# Designing a nanobody against ApaG

The target is Protein ApaG from Alteromonadaceae.

Target sequence: MDNVDVEVKIDIQVETGYLEQHSVEEEQQYAFYYSIRIENLSDMPLQILRRYWLITDGDGDTKEVEGEGVIGKQPRLGPNQHFEYTSSAVIPTEVGVMQGSYTLSDDQGQLYQAEIPAFRLAKPSALH

Starting nanobody, numbered sequentially rather than by an antibody scheme: EVQLVESGGGLVQAGGSLRLSCVASGIRVEVYELAWYRQPPGNERDWVATINLGGTYYADSVKGRFTVSRDNAKNTLYLQMNSLEPEDTATYYCWDALNDIWGQGTLVTVSS

Predicted complex (target, then binder):
């Protein structure tokens, strides 16, 4: 009796930007927004349960963020459905990197991880 | 150091209103993702509302009755709770998502 592999396909698109008006550079507070679009390309419904972020600043110091849902929500995405949200991060350097994962559940309670590829946080003038 | 201090809880009749406050220090409420959670007696902590630069977001159970807002000059997060129901009885907490910091909570009791 053969098991059928269930393929989980999640598309993650990220847009970021520097928030000059929300930064206090004299205090080493550099603010960035990140906007994420999560699309379920699987042929089964999946619910986003938790998120995890690893944030690395320009000095190599790290901060981990873990919590339920995204912006508090645990969206249930049917096939080809998506969810979009925007949030922010404040780091002590002009550049940094974010990466992480989402934990998802199918209707049987099986858990999956969807990796969020690393993306850069950068003040435009720091890109020289 | 980040600190969050809630206030404004109390006893209220069903159908009534309350406004909770969360005074922040060590972060600026205008840019940080902040949330309200609540813990009913004997139950797990539930998400209530979130505010960030992208907007405001609400749990289905409170949508249309509760409003989250902030006053950047006072560095304070608010939760306006209207049309309160006995099921809204809980200790309410504010939370800073980036730093994983919770306030001490403020108790709301809604009598039938």
């Amino acid at each position: 009796m053969d098991n059928v592999d269930v393929e989980v396909k999640i598309d993650i698109q990220v847009e970021t930007g520097y928030l000059e008006q929300h930064s206090v550079e004299e205090e080493q507070q550099y603010a960035f927004y990140y906007s994420i679009r999560i699309e379920n390309l699987s042929d089964m419904p999946l619910q986003i349960l938790r998120r995890y972020w690893l944030i690395t600043d320009g000095d190599g110091d790290t901060k981990e963020v873990e919590g339920e849902g995204v912006i508090g929500k645990q969206p249930r995405l049917g096939p080809n459905q998506h969810f979009e949200y925007t949030s922010s991060a404040v780091i002590p350097t002009e550049v940094g990197v974010m990466q992480g994962s989402y934990t998802l559940s199918d209707d049987q309670g099986q858990l999956y991880q969807a990796e969020i590829p690393a993306f850069r946080l950068a003040k435009p003038s720091a890109l020289h | 150091e980040v600190q969050l201090v809630e206030s404004g809880g109390g006893l209220v009749q069903a159908g009534g209103s309350l406004r909770l406050s969360c005074v922040a220090s060590g972060i600026r409420v205008e840019v940080y993702e902040l949330a309200w959670y609540r813990q009913p007696p004997g139950n797990e902590r539930d998400w209530v509302a979130t505010i960030n630069l992208g907007g405001t977001y609400y749990a289905d159970s409170v949508k249309g009755r509760f409003t989250v807002s902030r006053d950047n000059a006072k560095n304070t997060l608010y939760l306006q709770m209207n049309s309160l129901e006995p099921e809204d009885t809980a200790t309410y907490y504010c939370w800073d998502a980036l730093n994983d910091i919770w306030g001490q909570g403020t108790l709301v009791t809604v009598s039938s």

Every structure and change in binding described here is a computational prediction, with no laboratory measurement behind it.

## 1. Y32R

Binder Y32, in CDR1, packs against target V90. Carrying Y32R, the nanobody is predicted to bind more weakly than the starting design, which remains the working design. Arginine finds no steady partner, and binder L98 also loses V90. Despite gains elsewhere, including a salt bridge from binder E33 to target R51, a charged residue seems a poor neighbor for this valine.

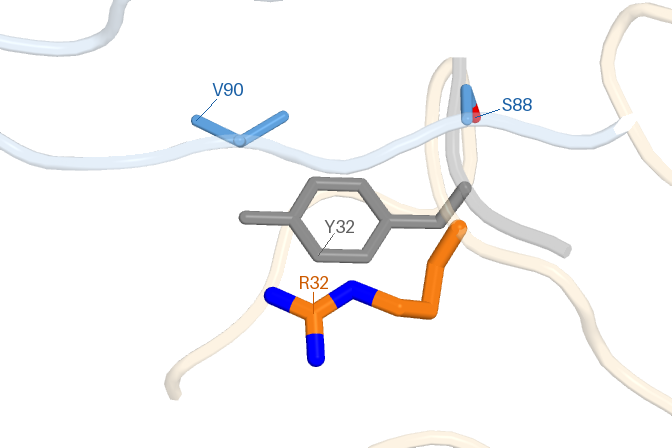
Y32R near target S88 and V90, with the old side chain gray, the new one orange and target residues blue. The close-ups each come from a single predicted structure, whose polar contacts are dashed; the discussion ignores those that don't recur across predictions.

## 2. L98Q

In CDR3, binder L98 rests on target K63, A89 and V90. There is reason to expect that L98Q strengthens binding, and it enters the working design. Glutamine packs on target I55 and A89 and hydrogen-bonds to the V90 backbone. Pairing its amide with the main chain may be what helps in this setting.

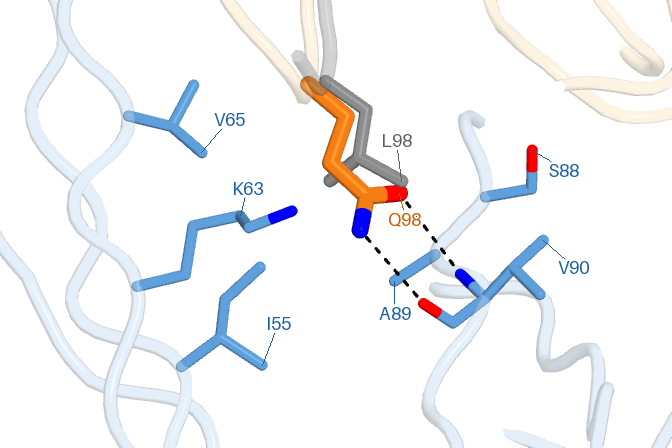
L98Q with target I55, K63, A89 and V90.

## 3. Q98N

This mutation shortens the glutamine that reaches target I55, A89 and V90 by one carbon. Predicted binding after Q98N is reduced, so glutamine stays. Asparagine hydrogen-bonds to the target S88 backbone instead and loses the packing. It is probably too short to reach glutamine's partners and too polar to pack like leucine.

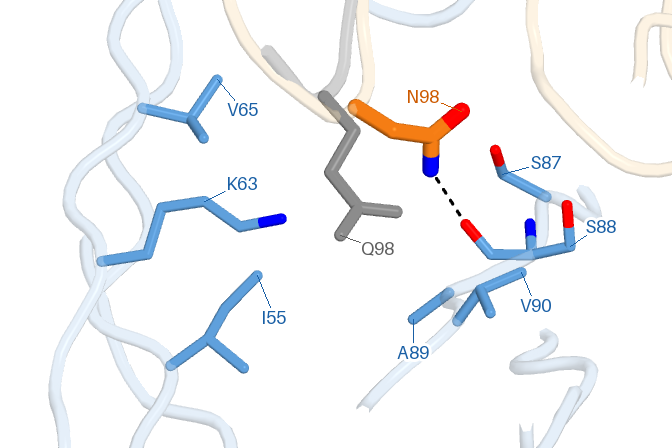
Q98N with target I55, S88, A89 and V90.

## 4. N52V/A97Y

Binder N52, in CDR2, hydrogen-bonds to the target T86 backbone, while A97, in CDR3, only grazes target R51 and V65. The predicted binding outlook for N52V/A97Y is positive, and both are carried forward. Valine packs on target S87, and tyrosine lies against target R51, W53 and V65, hydrogen-bonding to R51. Binder L53 also picks up target L19. Added packing plausibly explains the gain, but neither mutation can be credited alone.

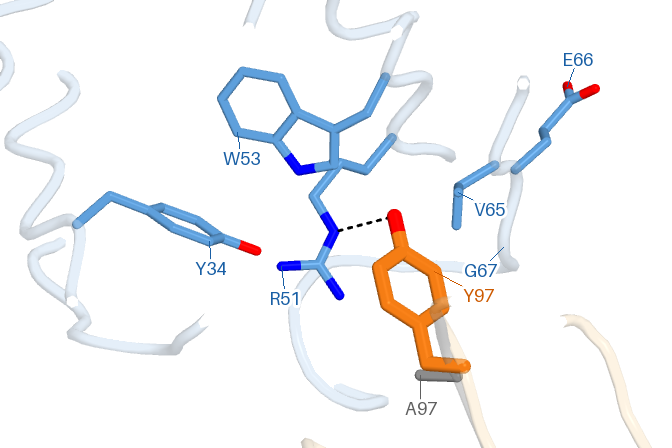
A97Y with target R51, W53 and V65.

## 5. E33P

Binder E33, in CDR1, now forms a salt bridge with target R51 and a hydrogen bond with target S87. With E33P, the nanobody is expected to be a weaker binder, and glutamate is retained. Proline merely brushes target S87 and S88. It can make neither polar interaction and may also constrain the backbone; a new main-chain hydrogen bond from binder G54 to target T86 apparently cannot compensate.

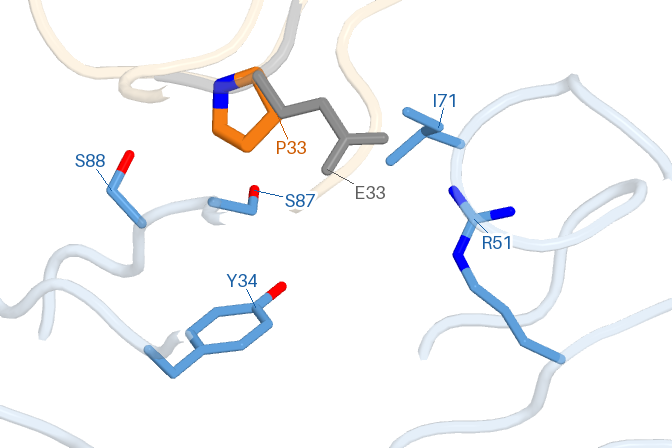
E33P with target R51, S87 and S88.

## 6. Y97T

Binder Y97 covers target R51, W53 and V65 and hydrogen-bonds to R51. Y97T is expected to make binding neither stronger nor weaker, so tyrosine remains. Threonine hardly reaches R51 and V65, and the contacts do not explain why that costs so little. The result hints that N52V mattered in step 4, although that mutation is never tested alone.

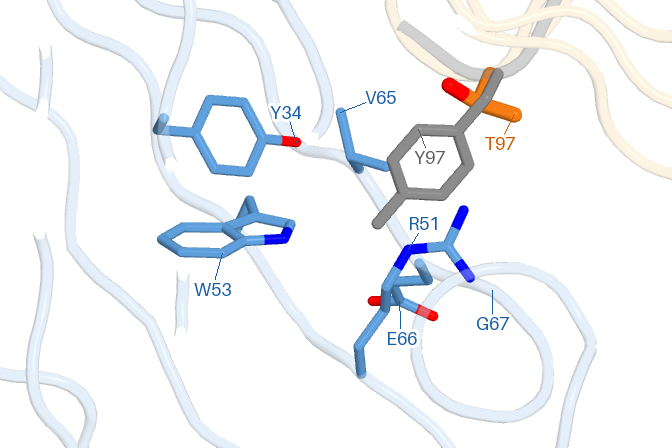
Y97T with target R51, W53 and V65.

## 7. V31S/T50M

Binder V31, in CDR1, packs on target H22 and V90, and its backbone hydrogen-bonds to target S88. Binder T50, in CDR2, packs on target I71 and hydrogen-bonds to its backbone. Predicted binding after V31S/T50M is sharply reduced, and both are discarded.

The nanobody shifts on the target. Serine makes only a hydrogen bond to the H22 backbone, and methionine still touches I71 but has no hydroxyl to bond with it. Binder R28 loses its hydrogen bonds to target H22 and Q29, and binder E30 its bond to H22. The original pair probably helps seat the loops, though the blame cannot be divided.

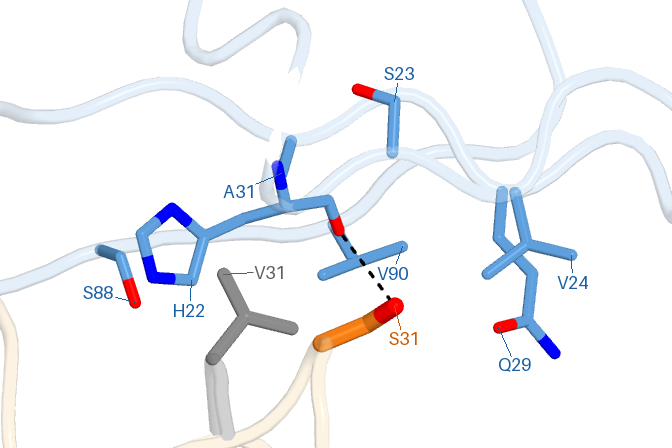
V31S with target H22, Q29, S88 and V90.

## 8. G55N

Binder G55, in CDR2, has no steady contact with the target. The computed outlook for G55N is favorable, and it joins the working design. Asparagine only skims target T86, too little to explain the gain. Elsewhere, binder E30 packs on target H22 and binder E33 on target I71, while binder L53 trades H22 for S88 and binder Q98 loses its packing. Replacing a flexible glycine may subtly reposition the loop.

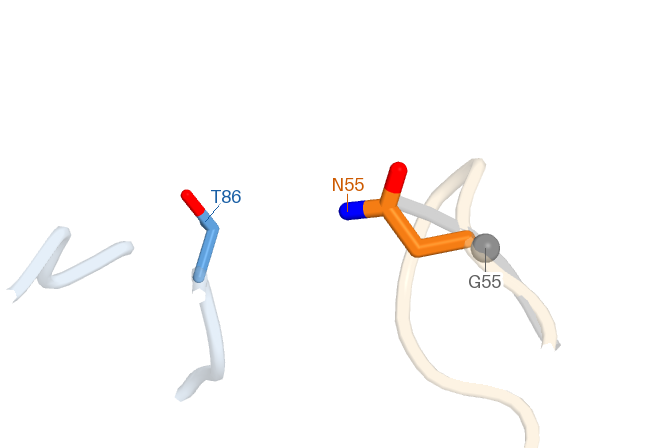
G55N beside target T86.

## 9. V31T/Y32V

Binder V31 touches target H22, S88 and V90, and its neighbor Y32 leans on V90. Carrying V31T/Y32V, the nanobody is predicted to bind about as well as the working design, which is left as it is. Threonine, branched like valine, keeps the H22 packing and the backbone bond to S88, and adds a hydrogen bond to H22. The new valine scarcely touches S88 and V90. Either both changes are mild or their effects cancel.

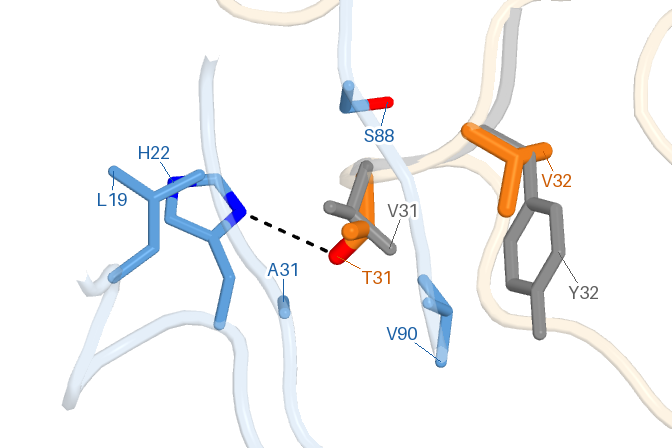
V31T/Y32V with target H22, S88 and V90.

## 10. E30D

Binder E30, in CDR1, packs on target H22. There is reason to expect little change in binding from E30D, and it is not adopted. Aspartate preserves the charge and the packing and adds a backbone hydrogen bond to H22, while binder R28 loses its bond to target Q29. Either acid appears to fit.

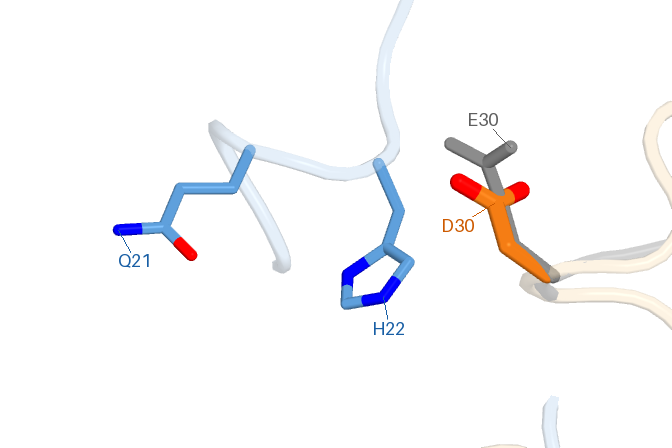
E30D with target Q21 and H22.

## 11. N55R

Binder N55 makes only glancing contact with target T86. Modelled binding after N55R is essentially unchanged, so asparagine stays. Arginine packs on T86 without evident benefit. That two such different residues perform alike suggests that leaving glycine behind matters more than any particular contact.

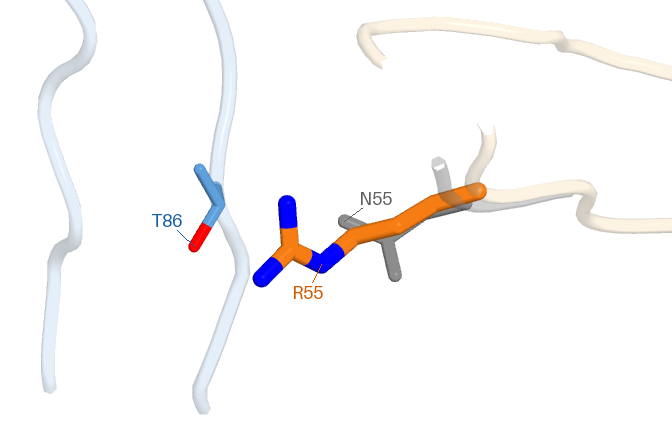
N55R beside target T86.

## 12. Y32F

This mutation removes the hydroxyl from binder Y32, which packs on target V90. The predicted outlook for Y32F is neutral, and tyrosine is kept. Phenylalanine makes the same contact, so the hydroxyl looks dispensable. With steps 1 and 9, this suggests that the position accepts nonpolar side chains more readily than arginine.

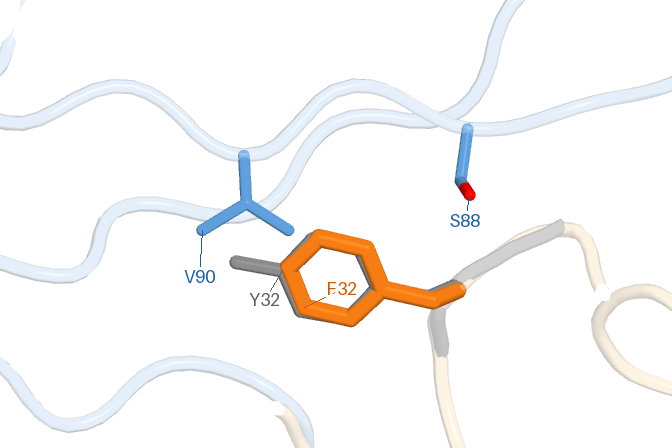
Y32F with target S88 and V90.

## 13. Q98L

Binder Q98 now makes just its hydrogen bond to the target V90 backbone, and this mutation restores the original leucine. With Q98L, the nanobody is expected to bind much as before, and glutamine remains. Leucine trades the hydrogen bond for packing on target K63 and V90. Glutamine's advantage from step 2 is no longer apparent, perhaps because it has since lost its own packing: a mutation's value can depend on the rest of the design.

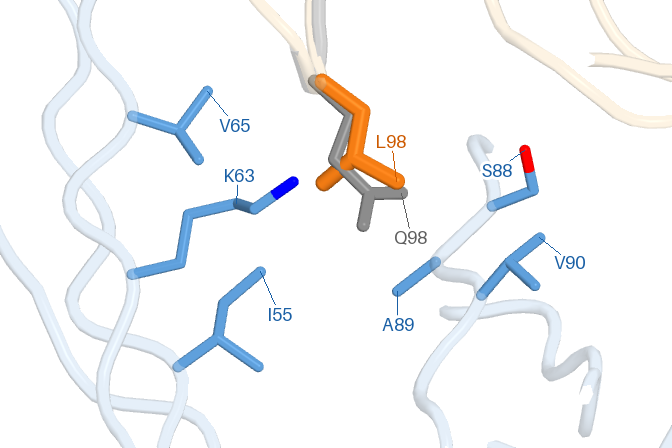
Q98L with target K63, A89 and V90.

## 14. Y97F

Binder Y97 hydrogen-bonds to target R51 and packs on target R51, W53, V65 and E66. Y97F is expected neither to strengthen nor to weaken binding, and it is set aside. Phenylalanine covers nearly the same patch, touching target G67 in place of E66, but cannot make the hydrogen bond. As in step 6, that bond seems to contribute little.

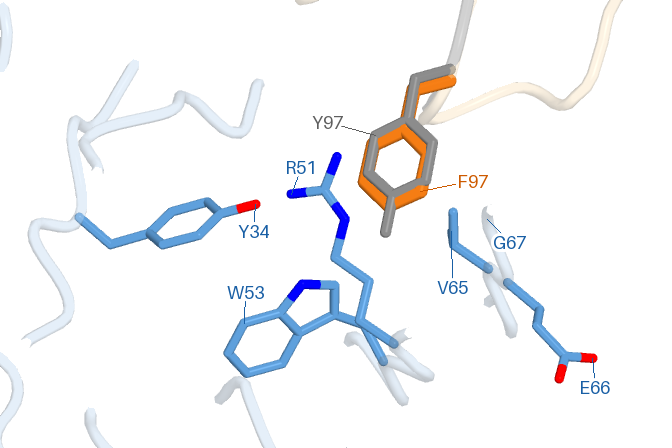
Y97F with target R51, W53, V65, E66 and G67.

## 15. V52R/L53Q

In CDR2, binder V52 packs on target S87, and binder L53 on target L19 and S88. Predicted binding after V52R/L53Q falls steeply, and the pair is dropped. No reliable bound arrangement emerges, so there are no new contacts to interpret. A long, charged arginine may not fit where valine sits, and glutamine may suit L19 poorly, but either or both could be responsible.

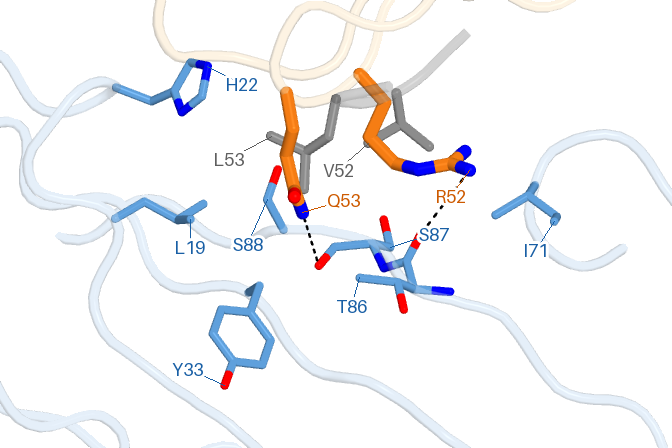
V52R/L53Q with target L19, S87 and S88.

## 16. Q98W

Binder Q98 holds the target V90 backbone through a hydrogen bond. The computed outlook for Q98W is neutral, so the working design keeps glutamine. Tryptophan also bonds to that backbone, adds a bond from its own backbone to target K63, and spreads over target I55, K63, V65, A89, V90 and M98. There is evidently room for a large ring, but the contacts do not explain why it brings no gain.

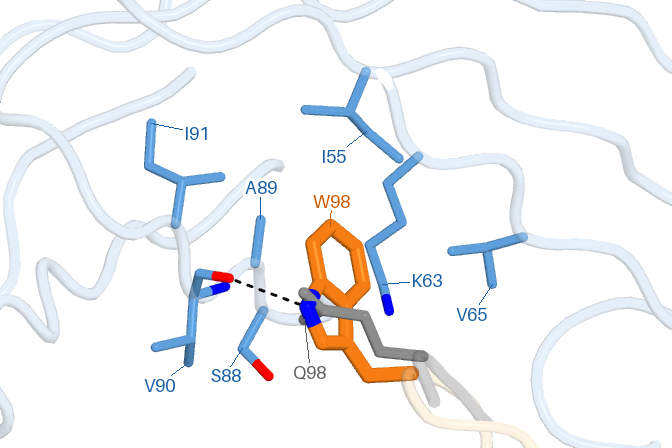
Q98W with target I55, K63, V65, A89 and V90.

## What ApaG wants from a binder

The best design carries N52V/G55N/A97Y/L98Q. It has a confidently modelled interface and is predicted to bind far better than the starting nanobody.

Final sequence: EVQLVESGGGLVQAGGSLRLSCVASGIRVEVYELAWYRQPPGNERDWVATIVLGNTYYADSVKGRFTVSRDNAKNTLYLQMNSLEPEDTATYYCWDYQNDIWGQGTLVTVSS

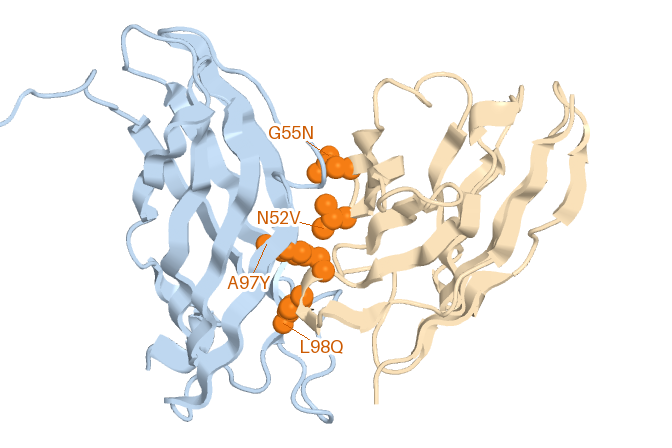
The final complex, with the target pale blue, the binder pale orange and side chains that differ from the start as orange spheres.

The predictions favor a binder that holds the target strand around S87 to V90, along with the loops bearing H22 and I71. In CDR1, they favor a branched valine or threonine at 31, a nonpolar or aromatic residue at 32, and glutamate at 33 to pair with target R51 and S87. Either acid serves at 30.

In CDR2, they favor keeping T50 against target I71, nonpolar V52 and L53 against target S87 and L19, and asparagine or arginine over glycine at 55. In CDR3, position 97 accepts tyrosine, phenylalanine or threonine. Position 98 suits a side chain that can reach the target V90 backbone or pack beside it, as glutamine, leucine and tryptophan do.

Binder R28, W47, Y57 and N99 also contact the target, but they are never varied, so their preferences are unknown. The predictions argue against Y32R, E33P and Q98N, and most strongly against the pairs V31S/T50M and V52R/L53Q.